# Reshaping an antibody Fv against a FliG domain protein

The target, a flagellar motor switch protein FliG C-terminal domain-containing protein from Bacteriovoracales: MENNANAENGIFINGKAQIIEMLKFMTAKERATLLKNVRMRNPSLAKELYAESITFETIYSLDQVDLAQIIQFVKGPIMGVALKTAPAEFQRKMLQSCPREYAEEAYTYLTKNLGGNEERDVTRAQKRVSDTIVALNNRGRISL

The starting antibody Fv: VH: EVQLQESGPSLVKPSQTLSLTCSVTGDFSRKEAWSWIRKFPGNKLEYMGYISHNGDADYHPSLKSRISITRDTSKNQHYLQLSSVTTEDTATYYCANSQLAYWGEGTLVTVSA VL: DIVLTQSPATLSVTPGDSVSLSCRASQSVGNNLHWYQQKSHESPRLLIKYASQSVSGIPSRFSGSGSGTDFTLSINSVETEDFGMYFCQQEDLETTTFGGGTKLEIK

Folding the sequences together gives this model.
Amino acid sequence: MENNANAENGIFINGKAQIIEMLKFMTAKERATLLKNVRMRNPSLAKELYAESITFETIYSLDQVDLAQIIQFVKGPIMGVALKTAPAEFQRKMLQSCPREYAEEAYTYLTKNLGGNEERDVTRAQKRVSDTIVALNNRGRISL
Amino acid sequence: EVQLQESGPSLVKPSQTLSLTCSVTGDFSRKEAWSWIRKFPGNKLEYMGYISHNGDADYHPSLKSRISITRDTSKNQHYLQLSSVTTEDTATYYCANSQLAYWGEGTLVTVSA
Amino acid sequence: DIVLTQSPATLSVTPGDSVSLSCRASQSVGNNLHWYQQKSHESPRLLIKYASQSVSGIPSRFSGSGSGTDFTLSINSVETEDFGMYFCQQEDLETTTFGGGTKLEIK
């Protein structure tokens, strides 16, 4: 297993990116099967591919018990920023599902004008949320 | 209720690999992640790492070069291997779930010539 | 790394006394701090989760308070079975650490 000659010159980067995009569109069963096979040869790569296949949009499918776990590890301001691009229906459901103080803090940042770097700030906040989802699933605290 | 039980040798020589098994019984989620913790003489606890339901492991940075945690889902067992042990690895070793709510009884491992 | 400092290292009391055990974190952990009891020759036992939440099967004389960096475990009217070690534990998604412990012993 060795050094894949394609890994060093952008071809591997493009191939990995394509695999990551494929994983996002696979069923959970298909994704698990592919990643099991990768893990047999390269556990580190399988772990990375799994983490990259989980996006912020995964939060839309989580139940209230799982959302309660996430808010223990994502501060209200960060969640508020992350929610800026979420559908209004989900924004409302998320804020109604949180303790009042958390929801007020998140709403403050959801509605706050972040200025010229807003796209970057939203992307960073959403990455924080998706990383939290991956970590909690790996620890068995939520189930994807 | 879930029950955990550690097993393995109680005496290991320096430079050898410490190998322990945790057997899990009772009602538990198949999505559960399992952890190893050790307690040194002097009552210091150290979290060693966990293995996820997918088989992905994560380890304490100080142990990364010599620790392996694996699992056999069909036997409801998970395993700790710690290579190149020294007398400083003498401790009571516990397995637990990742929330650290359910713990095994612990097994004392002494590393001595 | 987050360091948890417990004080005092040893607390000597008479059964019936009420006591407070301290845990201070080197940086904020929100409410992600948990308390454990460990008696001699036993495994750790979870007493309080998320700073102040009760755990099923734990006597009501145990309670927790605090947030951020300063946390307290209170034992109202210590009983003889309460003597032993007490540890705080934090979880952040990257690390899990324990405090050095407080020994609760009979005076």

The site on the target was mostly helical, spanning R39 to Y50, Q69 to F73, and a stretch from R128 that ran into the terminal loop, G140 to L144. Numbering is sequential along each chain, and antibody residues are marked VH or VL. All structures and effects on binding were computed, not measured.

## Round 1: VH A33N + VL N32L

The predicted affinity of this variant came out behind that of the start. VH position 33 traded packing against target R139 for hydrogen bonds to the backbone of target N137 and N138. VL L32 still touched target F73 but, lacking an amide, lost the bond to the target Q72 backbone. Either substitution could have been responsible, and neither was kept.

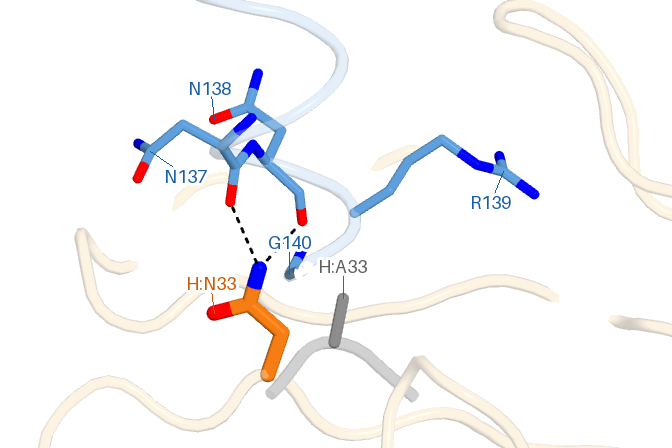
VH A33N near target N137, N138 and R139, with the old side chain gray, the new one orange and target residues blue. The close-ups each come from a single predicted structure, whose polar contacts are dashed; only those that persist from model to model count as bonds in the text.

## Round 2: VH R30K + VL D92T

Introducing this pair was predicted to raise binding, making it the working design. VH position 30 made no lasting contact either way. In CDR-L3, VL T92 and L93 gained backbone hydrogen bonds to target R139, and VL E91 gained a salt bridge to it. That grip may have outweighed losing the VL T96 bond to the same arginine and some VL L93 packing.

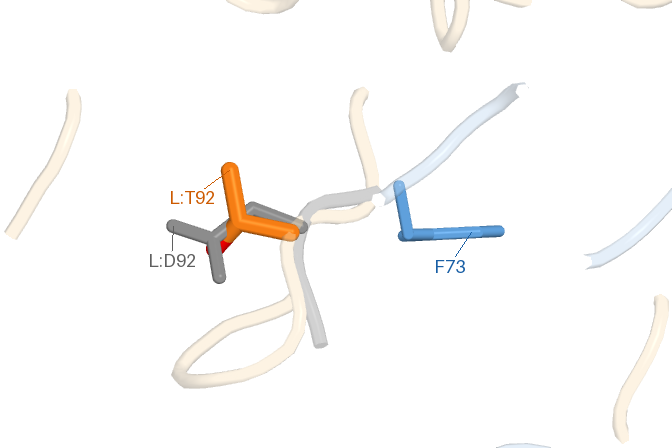
VL D92T beside target F73.

## Round 3: VH N54D + VH D56E + VL N32R + VL T92S

This variant was modelled as a far looser binder and was dropped. In CDR-H2, VH E56 preserved the salt bridge to target R39 but left target K47, and the loop lost its backbone hydrogen bonds to both. VL R32 gave up the bond to target Q72, while VL S92 behaved like threonine. Extra negative charge apparently did not guarantee a better fit against this basic patch.

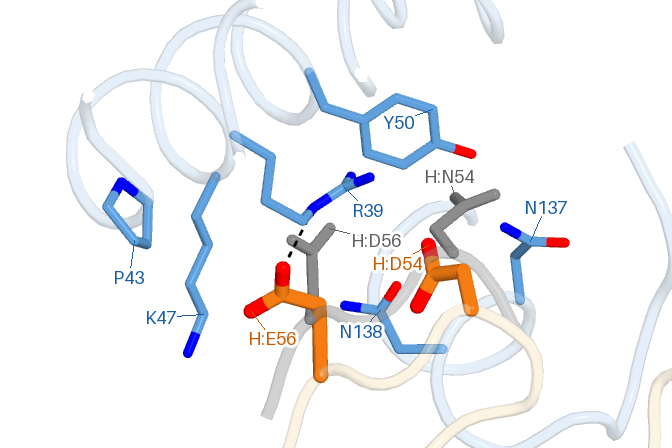
VH D56E + VH N54D near target R39, K47 and Y50.

## Round 4: VH N54L + VL N31K + VL T95S

With these substitutions, the modelled complex appeared about as stable as the working design, which stayed unchanged. VH L54 retained the backbone bond to target R39 and added hydrophobic contact with target Y50. Neither new VL side chain engaged the target.

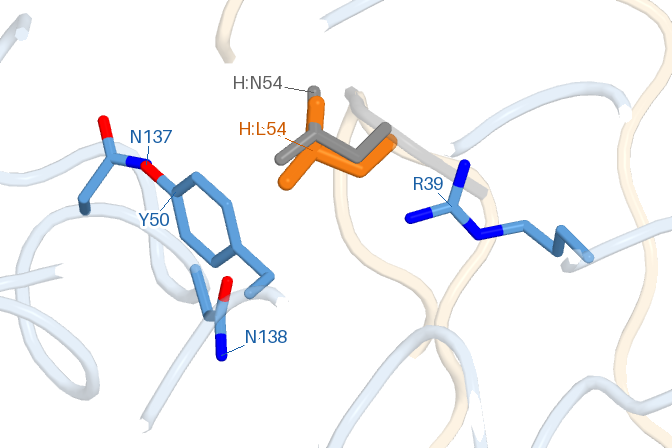
VH N54L near target R39 and Y50.

## Round 5: VH Y50M + VH G55Q + VH D56Q + VL N32L

Once these four went in, the predicted interaction weakened, and they were discarded. VH M50 preserved the tyrosine's contacts and reached target G140, while VH Q55 found no partner. Neutral VH Q56 lost the salt bridge to target R39, a plausible cost. Hydrogen bonds from VH A57 to target K47 and from VL position 32 to target Q72 also disappeared.

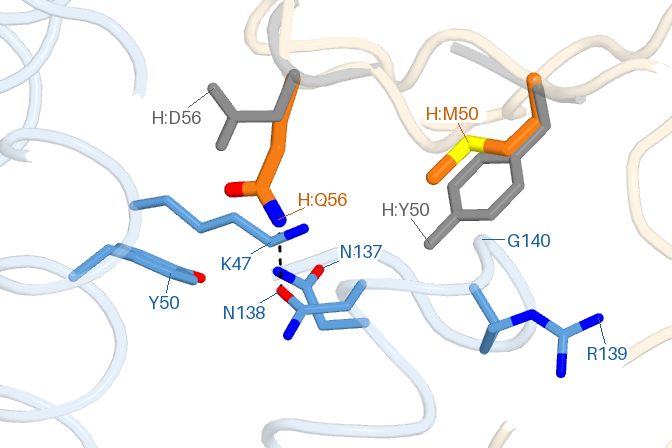
VH Y50M + VH D56Q near target K47, N138 and R139, with the old binder overlaid on the new pose.

## Round 6: VH N54L + VH Q99E

Computed affinity for this pair came out about even with the working design, so it was not adopted. VH L54 again met target Y50. In CDR-H3, VH E99 lay against target R141 as glutamine had, without forming a salt bridge, while VH S98 gained a hydrogen bond to that arginine.

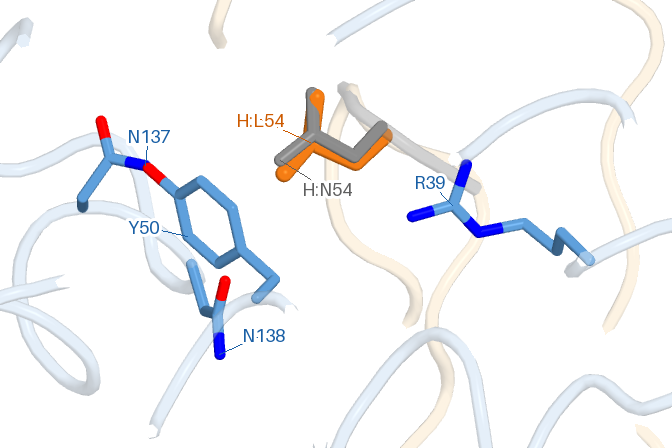
VH N54L with target R39, Y50, N137 and N138.

## Round 7: VH D58E + VH Q99E + VL T95S + VL T96I

Introducing this set raised predicted binding, and all four were carried forward. The longer VH E58 maintained the salt bridge to target K47. VH E99 stayed against target R141, to which VH S98 again gained a hydrogen bond. Neither VL position made a consistent contact. These small differences did not readily explain the gain.

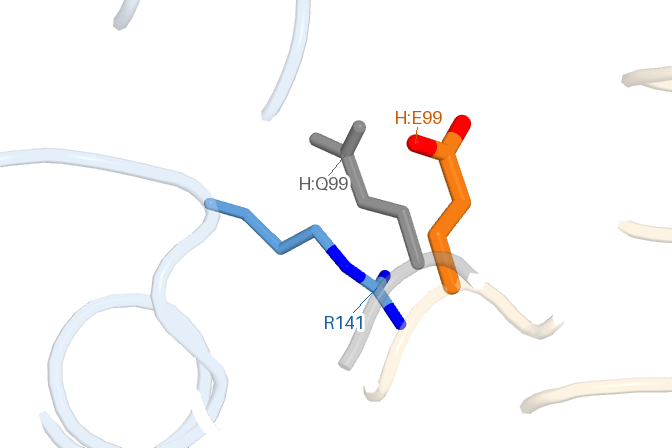
VH Q99E beside target R141.

## Round 8: VH N54L + VH L100G + VL N32G

This variant was predicted to bind more tightly and became the working design. VH L54 added its contact with target Y50, and VH position 100 remained off the interface. VL G32 surrendered the asparagine's contacts, and VH S98 lost its hydrogen bonds to the target. However, VL H34 now bonded to target R141, and VL Y50 settled against target Q69 and F73.

Trimming VL position 32 may have let its neighbours approach. That would fit the setbacks with bulkier leucine and arginine there, although no round isolated the effect.

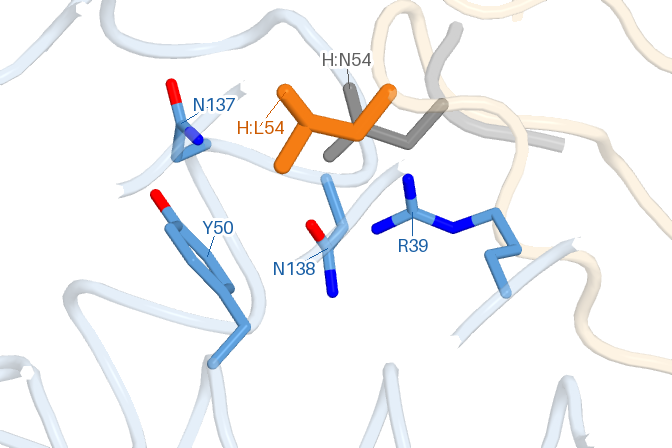
VH N54L alongside target R39 and Y50.

## Round 9: VH S52I + VH L54I + VL L93Y

Carrying this trio, the computed complex appeared far less stable, and the working design stood. Previously, VH S52 had touched target N138, VH L54 had met target R39 and Y50, and VL L93 had nestled against target F73, D131 and T132. Added bulk or branching may have fitted poorly, but the variant could not be placed reliably, leaving its contacts unknown.

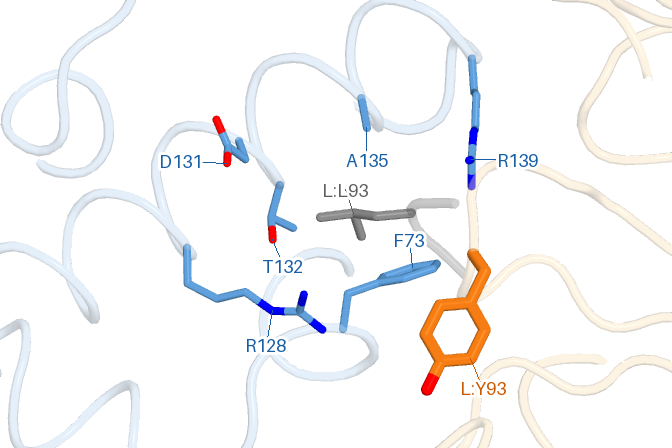
VL L93Y overlaid on the earlier pose, near target F73, D131, T132 and R139.

## Round 10: VL Y50F + VL E91R

With this pair in place, the predicted interaction weakened sharply, and both were rejected. No trustworthy binding arrangement emerged, so any explanation is inference. Phenylalanine lacked the hydroxyl that presumably linked VL Y50 to target Q69 and R141. VL E91R put a positive charge where an acid had paired with target R139 and R141.

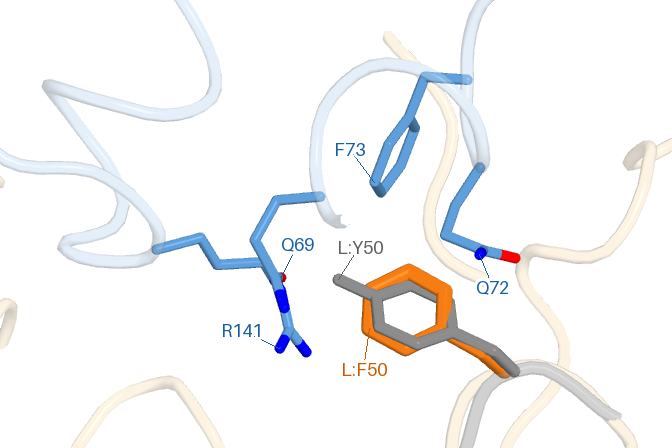
VL Y50F overlaid on the earlier pose, near target Q69, Q72, F73 and R141.

## Round 11: VH S52Y + VH D56E + VH E99Q

This variant's expected affinity fell behind the working design, and it was set aside. VH Y52 touched target N138 as serine had. VH E56 lost the salt bridge to target R39. VH Q99 bonded to the target G140 backbone but lost the bridge that glutamate had by then formed with target R141. Losing these charge pairs may have contributed.

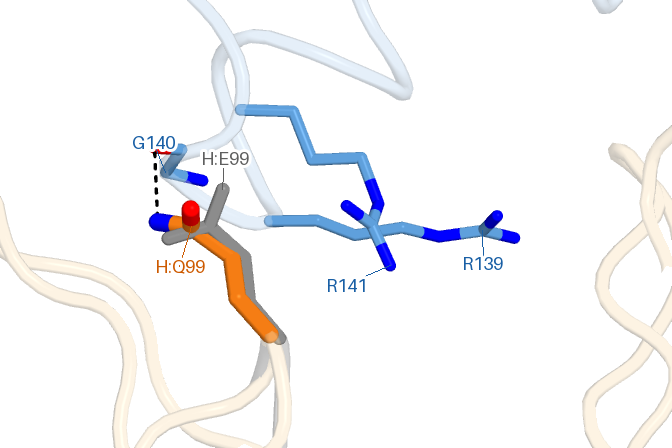
VH E99Q near target R139, G140 and R141.

## Round 12: VH H53Y + VH L54H + VH D56G + VL Y50R

Introducing these four lowered predicted binding greatly, and none was kept. VH Y53 and H54 added hydrogen bonds to target N137 and R39, respectively, but VH G56 lost contact with target R39 and K47. VL R50 no longer engaged target Q69 or R141, perhaps repelled by the latter's charge.

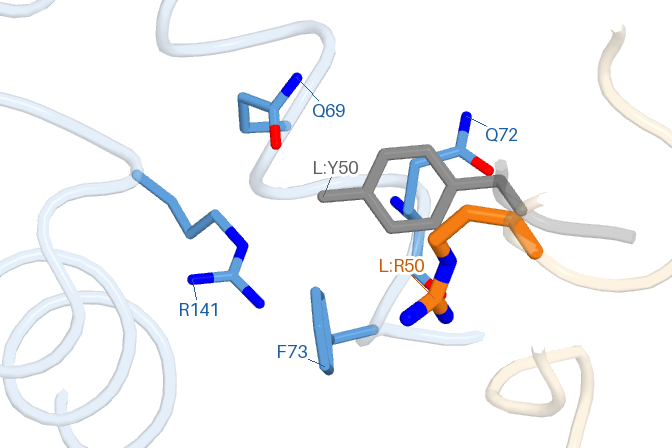
VL Y50R among target Q69, Q72, F73 and R141.

## Round 13: VH L54E + VH E99S + VL G30D

Modelled binding was roughly on par with the working design, which was retained. VH E54 preserved the leucine's contacts. VH S99 lost the salt bridge to target R141, while VL D30 in CDR-L1 formed one with target K75, possibly compensating.

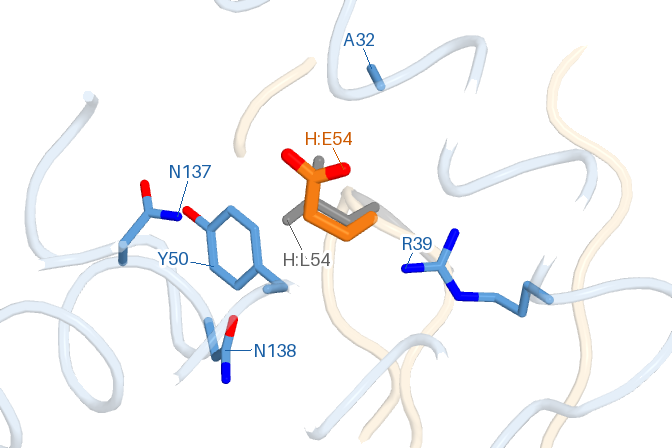
VH L54E near target R39 and Y50.

## Round 14: VH D56W + VH S98E + VL T92W + VL L93D

With this set, the predicted complex looked far less stable, and the variant was dropped. Both tryptophans gained packing, but at the expense of the VH D56 salt bridge to target R39 and the VL T92 backbone bond to target R139. VL D93 lost all the leucine's contacts. New salt bridges from VH E98 to target R139 and R141 were apparently not enough.

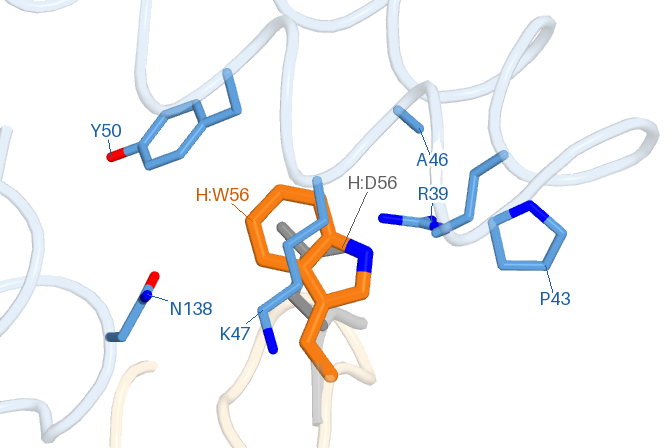
VH D56W near target R39, A46, K47 and Y50.

## The resulting design

The best design came from round 8 and was predicted to bind far better than the start. It carried VH R30K + N54L + D58E + Q99E + L100G and VL N32G + D92T + T95S + T96I.

Its sequence: VH: EVQLQESGPSLVKPSQTLSLTCSVTGDFSKKEAWSWIRKFPGNKLEYMGYISHLGDAEYHPSLKSRISITRDTSKNQHYLQLSSVTTEDTATYYCANSEGAYWGEGTLVTVSA VL: DIVLTQSPATLSVTPGDSVSLSCRASQSVGNGLHWYQQKSHESPRLLIKYASQSVSGIPSRFSGSGSGTDFTLSINSVETEDFGMYFCQQETLESITFGGGTKLEIK

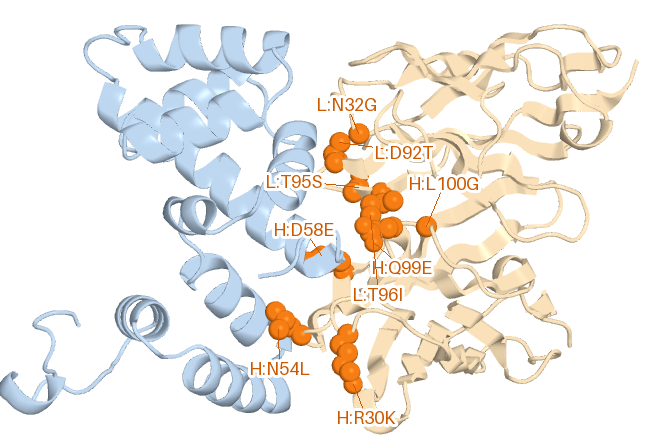
The whole final complex, with the target pale blue, the binder pale orange and substituted side chains as orange spheres.

## What this target wants

The predictions favored well-placed acids facing the target's basic residues: VH D56 for R39, VH E58 for K47, and VL E91 for R139 and R141. VH E99 also paired with target R141 but seemed more replaceable. Around those charges, they favored tyrosine at VL 50 for both packing and hydrogen bonding, leucine at VL 93 against target F73, and a CDR-L3 backbone able to bond to target R139. A small VL residue 32 appeared to suit the site, while VH 54, which bonded through its backbone, tolerated several side chains.

Because substitutions always came in groups, individual preferences remain inferences. Still, the predictions argued against replacing VH D56, even with glutamate, putting arginine at VL 50 or 91, enlarging VL 32, or exchanging VL L93 for tyrosine or aspartate.